The target was a DUF402 domain-containing protein from Thermoactinomycetaceae, or possibly one domain of it. The site, approached by an antibody Fv, combined a helix rich in aromatic residues with neighbouring loops bearing acidic and basic side chains.

Target sequence: MIPKKGDTIRIESLKYGNLMHRAWKKSVILLPGEPLVLANYNAKVVEKNGVEWDFPGLAICLFSKRDWFHTVILYDDQFRLKEYYCNIASPYWWDEAGKTLCYIDYDWDLIVKPDWHYQWVDGDEFEANRLHYGYPQTVVDSVNRAKQELEGRVLRQEEPFSPEFAPFWYHQYLMLKTEAG

Starting Fv: VH: DVQLQESGPSLVKPSQTLSLTCSVTGDSITRRAWSWIRKFPGNRLEYMGYVSYNGLPFYNPSLKSRISITRDTSKNQYYLDLNSVTTEDTATYYCANGGAAYWGQGTLVTVSA VL: DIVLTQSPATLSVTPGNSVSLSCRASQSVDIFLHWYQQKSHESPRLLIKYAKTRESGIPSRFRGRGRGTRFRLSINSVETEDFGMYFCQQLQLLPFTFGGGTKLEIK

Predicted starting complex, target first:
Amino acid sequence: MIPKKGDTIRIESLKYGNLMHRAWKKSVILLPGEPLVLANYNAKVVEKNGVEWDFPGLAICLFSKRDWFHTVILYDDQFRLKEYYCNIASPYWWDEAGKTLCYIDYDWDLIVKPDWHYQWVDGDEFEANRLHYGYPQTVVDSVNRAKQELEGRVLRQEEPFSPEFAPFWYHQYLMLKTEAG
Amino acid sequence: DVQLQESGPSLVKPSQTLSLTCSVTGDSITRRAWSWIRKFPGNRLEYMGYVSYNGLPFYNPSLKSRISITRDTSKNQYYLDLNSVTTEDTATYYCANGGAAYWGQGTLVTVSA
Amino acid sequence: DIVLTQSPATLSVTPGNSVSLSCRASQSVDIFLHWYQQKSHESPRLLIKYAKTRESGIPSRFRGRGRGTRFRLSINSVETEDFGMYFCQQLQLLPFTFGGGTKLEIK
Repeated sequence: MIPKKGDTIRIESLKYGNLMHRAWKKSVILLPGEPLVLANYNAKVVEKNGVEWDFPGLAICLFSKRDWFHTVILYDDQFRLKEYYCNIASPYWWDEAGKTLCYIDYDWDLIVKPDWHYQWVDGDEFEANRLHYGYPQTVVDSVNRAKQELEGRVLRQEEPFSPEFAPFWYHQYLMLKTEAG
Repeated sequence: DVQLQESGPSLVKPSQTLSLTCSVTGDSITRRAWSWIRKFPGNRLEYMGYVSYNGLPFYNPSLKSRISITRDTSKNQYYLDLNSVTTEDTATYYCANGGAAYWGQGTLVTVSA
Repeated sequence: DIVLTQSPATLSVTPGNSVSLSCRASQSVDIFLHWYQQKSHESPRLLIKYAKTRESGIPSRFRGRGRGTRFRLSINSVETEDFGMYFCQQLQLLPFTFGGGTKLEIK
């Protein structure tokens, strides 16, 4: 199955060893190429223990087949930029059916506010999981390179960290809804 | 240091296409969005549109069917084409990054018979 | 489209005095408002980004305030080099829009 604009897919976040961590049931493809861009609105989230809950609002996700991070644009209830949530993770892959996007979560997250202040979080989780799961050195090296690249983009205000980026993808989301009709 | 430089004709006849080039130095055009902004006589500024980091455009609806913004990544240049111009399109045209933090020097384009 | 209304249209001031310029948005733009200065025969120059943050190299006499729909640019002890046009711009919603400008001129 070849993913197309307007298709709906499932997102699965895994921990090292392909252990289910969290899933988002339904996201729509805004751009099927590189980056792969998805949107979800009031997404149904499934935790590893089976508990379901709704994540309020619009989220637009940018995934790469090559980068060891992906970016989530979080919008407020008036569809204004709330923050960027960037997850250090493996490049994504598709499941065999081509309906589920999968990646391995490597614990670190970067939160970037609308005024470009930023904060790394969950570094203690990375250290604990590195030891617990025995992350190979190649993974550790990839995580460190991804952190440096992502932080550098914030400091230089390179995409996605520029004031026009979130308004652009919201506009693309609105255009898709109008076309689908 | 990022620098932007507009080039193109200063005089265009009504009904023709206005074509401008922005040459960017000091940054790769694939790392940012790049815009065209114009200033009319009487000091009114209009954000015309931009091309995003991956080549997708946004166009101000006021210009919708007349405007095209494209790029050539091998030359590190991006372009404005504005079709079917009238005297109301007389303005100083600026290239800028998508958030308008960096501006070119501007080029005055007069539309006159 | 979000309309930005700047007032006054013209502001006459003696150098050394302080001024405050107003920009009002037709709907909330949160912090996504920039201020520009444009002198004759020059390109616009970014002064204040995100309502309150001075751009690098901008003198401390320029100060931005506001959030939502009401914004002000203050210039303490105006210098002769400050005369020219001042524009606000919103970056909350495409298409981005500019105010009509305030001309700051010598009294």

Numbering is sequential along each chain, and antibody residues are marked heavy or light. Every structure and binding change described here was predicted by computation, and none was observed experimentally. Each mutant was made from, and compared with, the best design so far, called the baseline.

## Mutant 1: heavy 53 and 99

Heavy Tyr53 to Phe was paired with heavy Gly99 to Leu. The tyrosine, in CDR-H2, had rested against target Glu159 and Phe165, while the glycine's backbone, in CDR-H3, hydrogen-bonded to target Glu164.

In this mutant, the predicted interaction was greatly weakened. No reliable bound structure emerged, so the cause remained uncertain, although leucine may have crowded the glutamate.

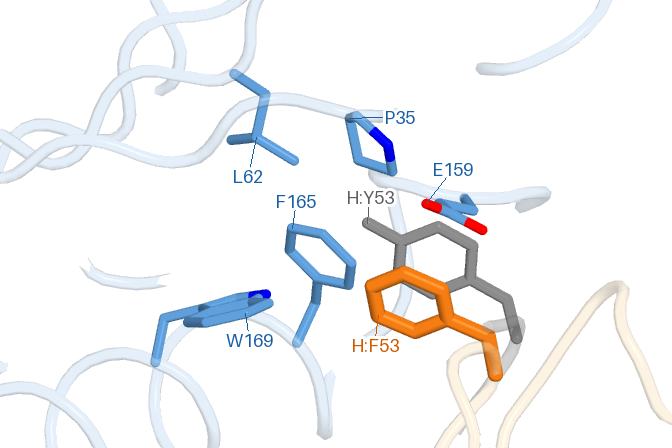
Heavy Tyr53 to Phe, with the old side chain gray, the new one orange, and target residues including Glu159 and Phe165 blue. Only one of the repeated predictions is pictured each time, with dashes for its possible hydrogen bonds; the text follows the consensus of the predictions, so the two can differ.

## Mutant 2: heavy 31 and light 31

The swaps were heavy Arg31 to Phe and light Ile31 to Ala. The CDR-H1 arginine had formed a salt bridge with target Glu158, and the CDR-L1 isoleucine had touched target Pro114.

The computed outcome was a strongly destabilized complex. Phenylalanine still met Glu158 but could not pair with its charge, and alanine made no lasting contact. Either loss could have mattered.

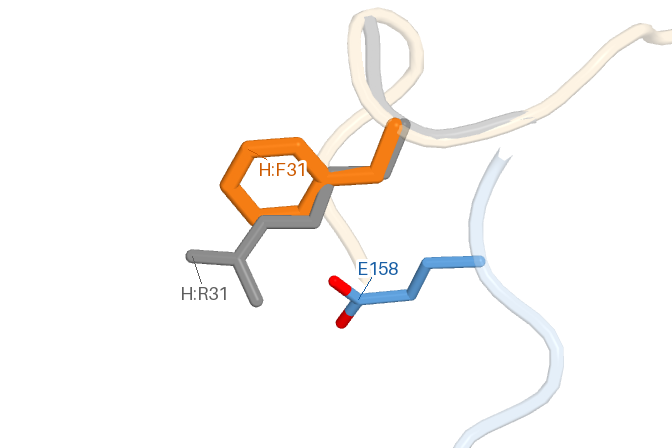
Heavy Arg31 to Phe beside target Glu158.

## Mutant 3: heavy 101 and light 91

Heavy Ala101 to Glu, in CDR-H3, came with light Leu91 to Phe, in CDR-L3. The alanine had lacked a consistent partner, whereas the leucine lay against target Pro163.

Against the target, this mutant showed essentially no change in predicted affinity, and the starting design remained the baseline. Both new side chains touched Pro163, suggesting that extra bulk around this proline offered little.

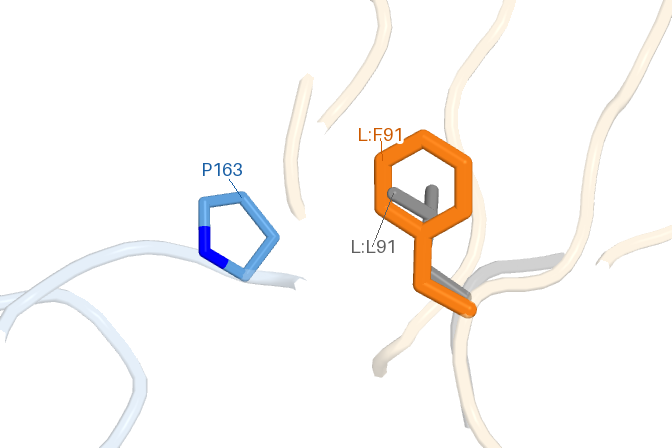
Light Leu91 to Phe beside target Pro163.

## Mutant 4: heavy 31 and light 96

This mutant combined heavy Arg31 to Gln with light Phe96 to Pro. The arginine had paired with target Glu158, and the CDR-L3 ring had covered target Glu164 and Pro167.

The prediction was sharply reduced binding. The Fv could not be placed with confidence, leaving no contacts to interpret. Removing a charge, removing a ring and constraining the loop were all plausible costs.

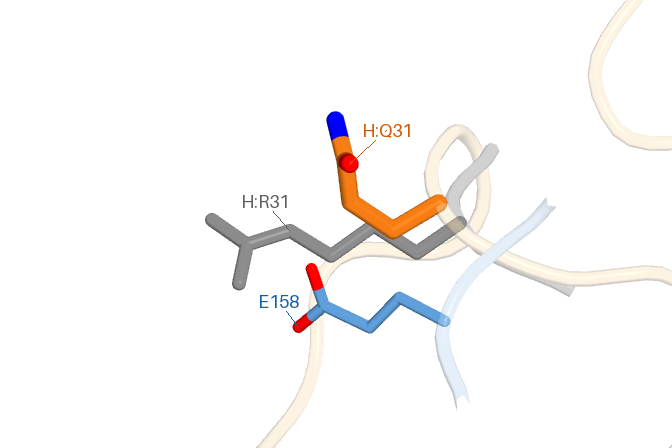
Heavy Arg31 to Gln beside target Glu158.

## Mutant 5: heavy 53

Heavy Tyr53 to Arg was tried alone. The tyrosine had contacted target Glu159 and Phe165, with its backbone hydrogen-bonded to the glutamate.

The swap was predicted to leave the Fv better able to bind, and it entered the baseline. Arginine kept the existing hydrogen bond and added one to the backbone of Glu159. A long, positive donor apparently suited this acidic loop enough to outweigh the lost Phe165 contact and the nearness of target Arg153.

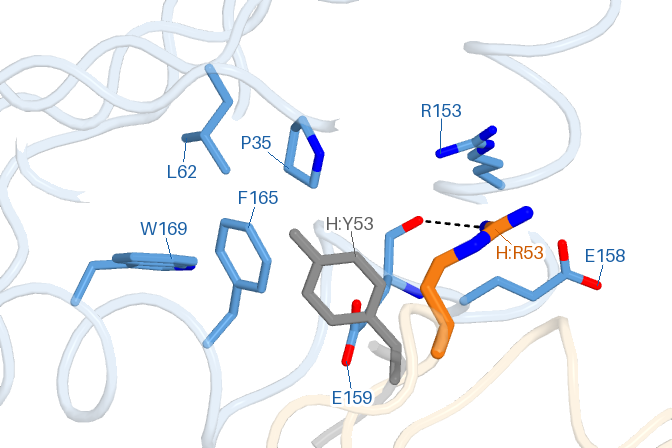
Heavy Tyr53 to Arg among target Arg153, Glu158, Glu159 and Phe165.

## Mutant 6: heavy 98

Heavy Gly98 to Ala added a methyl group where CDR-H3 had only grazed target Glu164.

Once it was introduced, the modelled interaction weakened. Alanine pressed against Glu164, heavy Arg53 traded its bond to the backbone of target Glu159 for a salt bridge, and light Leu94 lost target Pro167. The methyl probably displaced its neighbours, showing how a local contact can carry costs elsewhere.

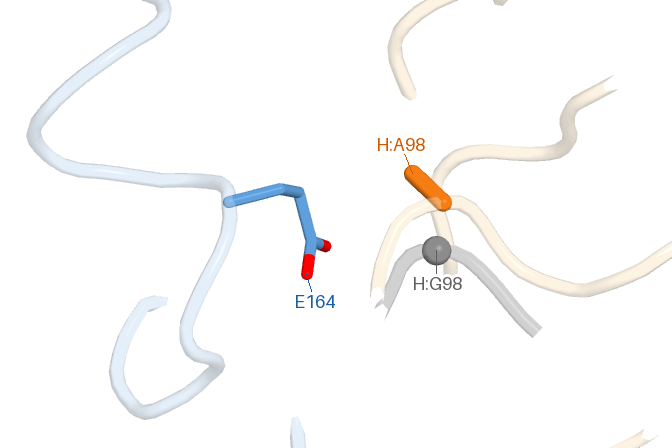
Heavy Gly98 to Ala beside target Glu164.

## Mutant 7: heavy 53 and 98

Heavy Arg53 to Tyr, at the contact with target Glu159, accompanied heavy Gly98 to Ala, beside target Glu164.

In this mutant, the computed interaction was much weaker. Tyrosine hydrogen-bonded to Glu159 and regained target Phe165, but heavy Arg32 lost its bonds to the backbone of target Arg156 and Gln157. The drop exceeded that for alanine alone, again supporting arginine at heavy 53.

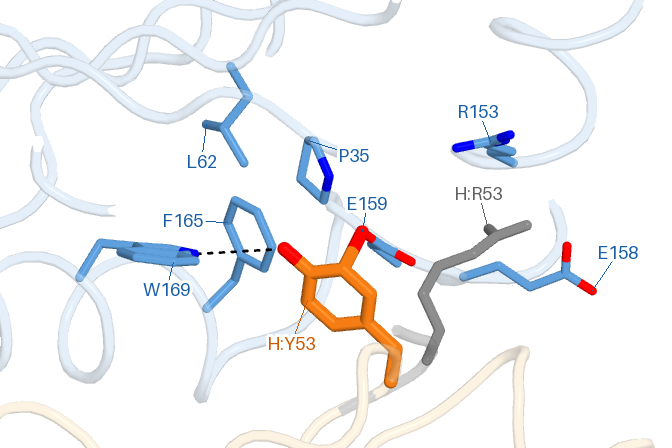
Heavy Arg53 to Tyr among target Arg153, Glu159 and Phe165.

## Mutant 8: heavy 53 and light 30

Heavy Arg53 to Leu was joined by light Asp30 to Gln. The arginine had hydrogen-bonded to target Glu159, and the CDR-L1 aspartate had formed a salt bridge with target Arg80.

The predicted outcome was a far less stable complex. Both replacements touched their partners without those polar bonds, and heavy Arg32 again released the target backbone. New packing elsewhere, including heavy Ser52 against target Phe168, seemingly could not compensate.

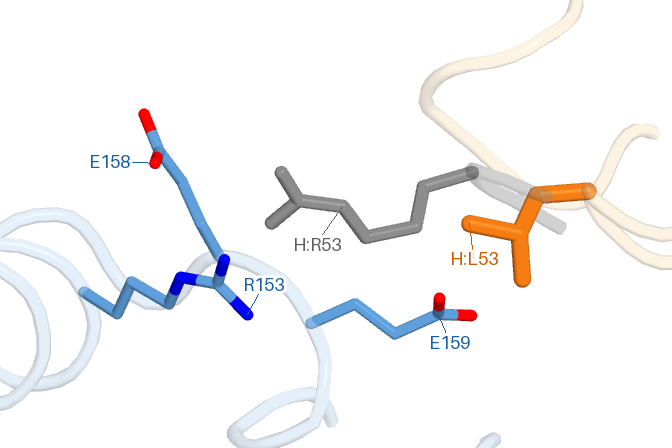
Heavy Arg53 to Leu near target Arg153, Glu158 and Glu159.

## Mutant 9: heavy 32 and light 96

The swaps were heavy Arg32 to Lys and light Phe96 to Leu. The CDR-H1 arginine had held the backbone of target Arg156 and Gln157, while the ring met target Glu164 and Pro167.

This mutant registered a loss in predicted affinity. Lysine kept the Arg156 bond and touched target Glu158 but missed Gln157, while leucine scarcely reached Glu164. Even conservative swaps may fall short where arginine's forked tip or a broad ring fits.

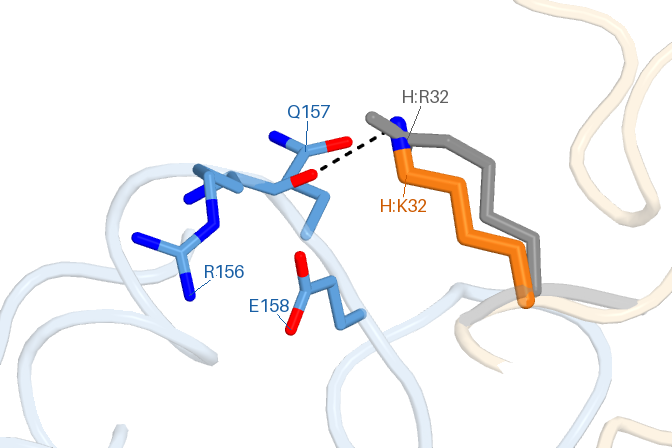
Heavy Arg32 to Lys near target Arg156, Gln157 and Glu158.

## Mutant 10: heavy 58 and light 30

Heavy Phe58 to Tyr came with light Asp30 to Gly. The CDR-H2 ring had leaned on target Phe168 and His171, and the aspartate had paired with target Arg80.

The prediction was enhanced binding, and both swaps joined the baseline. Tyrosine retained the ring's partners, while glycine gave up the salt bridge, which was evidently dispensable here. The contacts did not explain the gain, and neither swap could be credited separately.

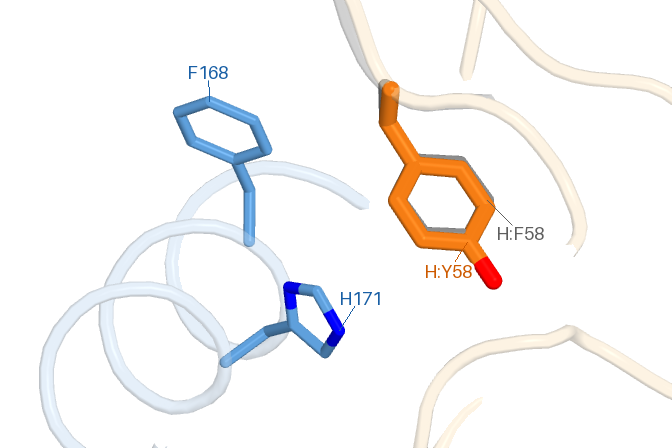
Heavy Phe58 to Tyr beside target Phe168 and His171.

## Mutant 11: heavy 58 and light 96

Heavy Tyr58 to Asp was combined with light Phe96 to Glu. The former ring had contacted target Phe168 and His171, the latter target Glu164 and Pro167.

The pair was predicted to leave the Fv far less able to bind. No trustworthy arrangement of the complex was found. Acids were presumably poor substitutes for aromatic surfaces, especially beside the negative Glu164.

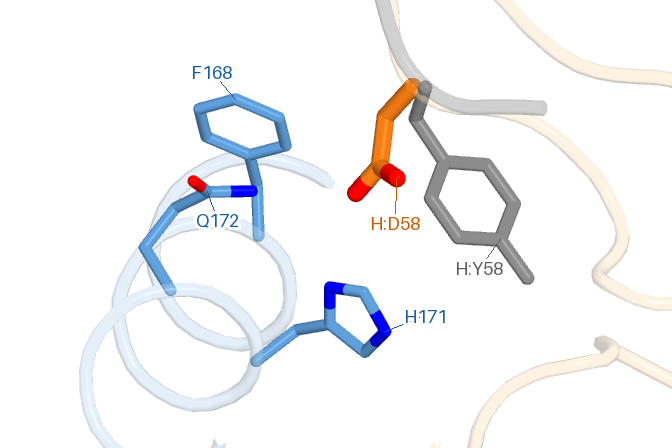
Heavy Tyr58 to Asp, overlaid on the earlier design's pose, near target Phe168, His171 and Gln172.

## Mutant 12: heavy 52 and 57

Heavy Ser52 to Leu and heavy Pro57 to Leu both lay in CDR-H2. The old residues had merely brushed target Glu159 and Phe168, respectively.

Once they were introduced, the modelled interaction strengthened, and both were kept. Heavy Leu52 nestled against target Glu159, Phe165, Phe168 and Trp169, while heavy Leu57 stayed peripheral. Heavy Tyr50 and light Gln92 also gained hydrogen bonds to the target backbone. Covering the aromatic patch was the likeliest benefit, though the swaps were not separated.

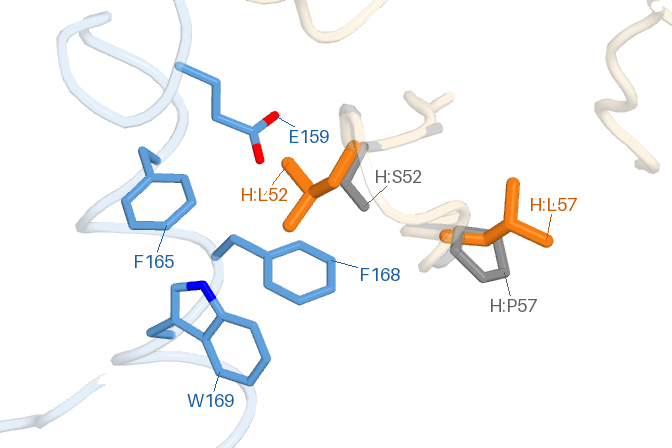
Heavy Ser52 to Leu and Pro57 to Leu with target Glu159, Phe165, Phe168 and Trp169.

## Mutant 13: heavy 50

Heavy Tyr50 to His changed a CDR-H2 residue that had touched target Glu164 and Phe168 and hydrogen-bonded to the glutamate's backbone.

In this mutant, the predicted interaction was weakened. Histidine kept only the packing against Glu164, and heavy Leu52 lost target Phe165 and Trp169. Tyrosine's longer reach probably supported both its own hydrogen bond and its neighbour's fit.

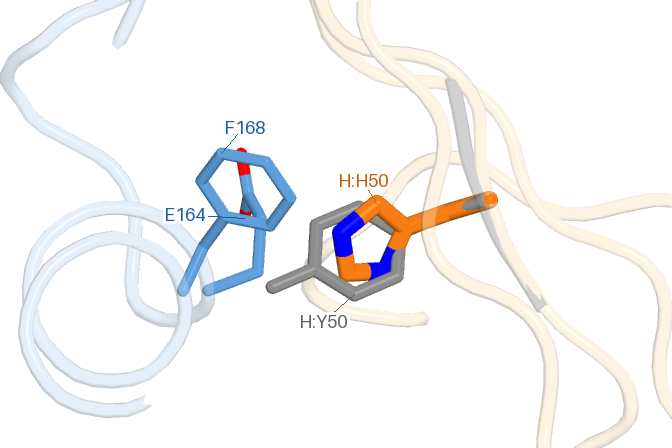
Heavy Tyr50 to His beside target Glu164 and Phe168.

## Mutant 14: light 92 and 96

Light Gln92 to Glu and light Phe96 to Tyr altered CDR-L3. The glutamine had bonded to the backbone of target Phe79 and touched target Arg80, while the ring met target Glu164 and Pro167.

The computed outcome was a greatly destabilized complex. Glutamate exchanged the Phe79 bond for a salt bridge with Arg80, and tyrosine added a bond to the Glu164 backbone. These contacts did not account for so large a loss, though burying more polar groups may have been costly.

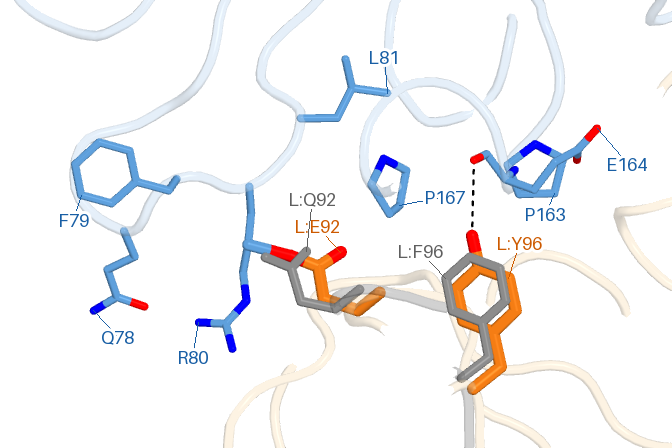
Light Gln92 to Glu and Phe96 to Tyr with target Phe79, Arg80, Glu164 and Pro167.

## The resulting design

Mutant 12 was the best overall, with far better predicted binding than the start. It carried heavy Ser52 to Leu, Tyr53 to Arg, Pro57 to Leu and Phe58 to Tyr, plus light Asp30 to Gly.

Final Fv: VH: DVQLQESGPSLVKPSQTLSLTCSVTGDSITRRAWSWIRKFPGNRLEYMGYVLRNGLLYYNPSLKSRISITRDTSKNQYYLDLNSVTTEDTATYYCANGGAAYWGQGTLVTVSA VL: DIVLTQSPATLSVTPGNSVSLSCRASQSVGIFLHWYQQKSHESPRLLIKYAKTRESGIPSRFRGRGRGTRFRLSINSVETEDFGMYFCQQLQLLPFTFGGGTKLEIK

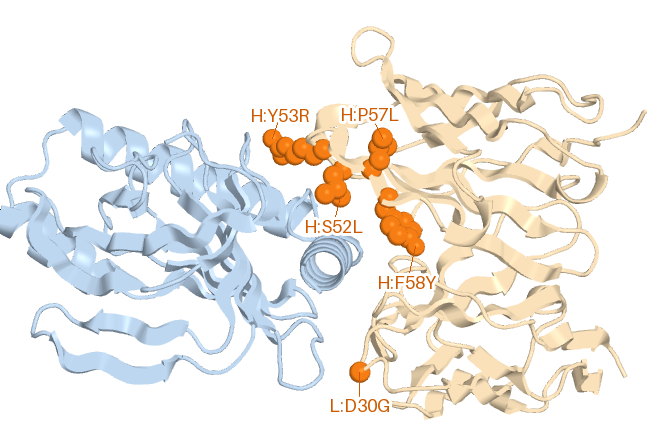
The final complex, with the target pale blue, the Fv pale orange and the side chains changed from the start as orange spheres.

The predictions favored positive hydrogen-bond donors along target Arg156 to Glu159, supplied by arginines at heavy 31, 32 and 53, with the clearest evidence at 53. Against the target's aromatic helix, they favored hydrophobic and aromatic side chains: heavy Tyr50, Leu52 and Tyr58, and light Phe96. Beside target Glu164, they favored glycine at heavy 98 and, less certainly, heavy 99.

The changes to avoid were crowding those glycines, shrinking the rings or replacing them with acids, and giving up the arginines. Every mutant that altered light Phe96 lost predicted affinity, although each carried another swap too. A new salt bridge was no guarantee of improvement, and added contacts seemed to help most when the surrounding fit was largely preserved.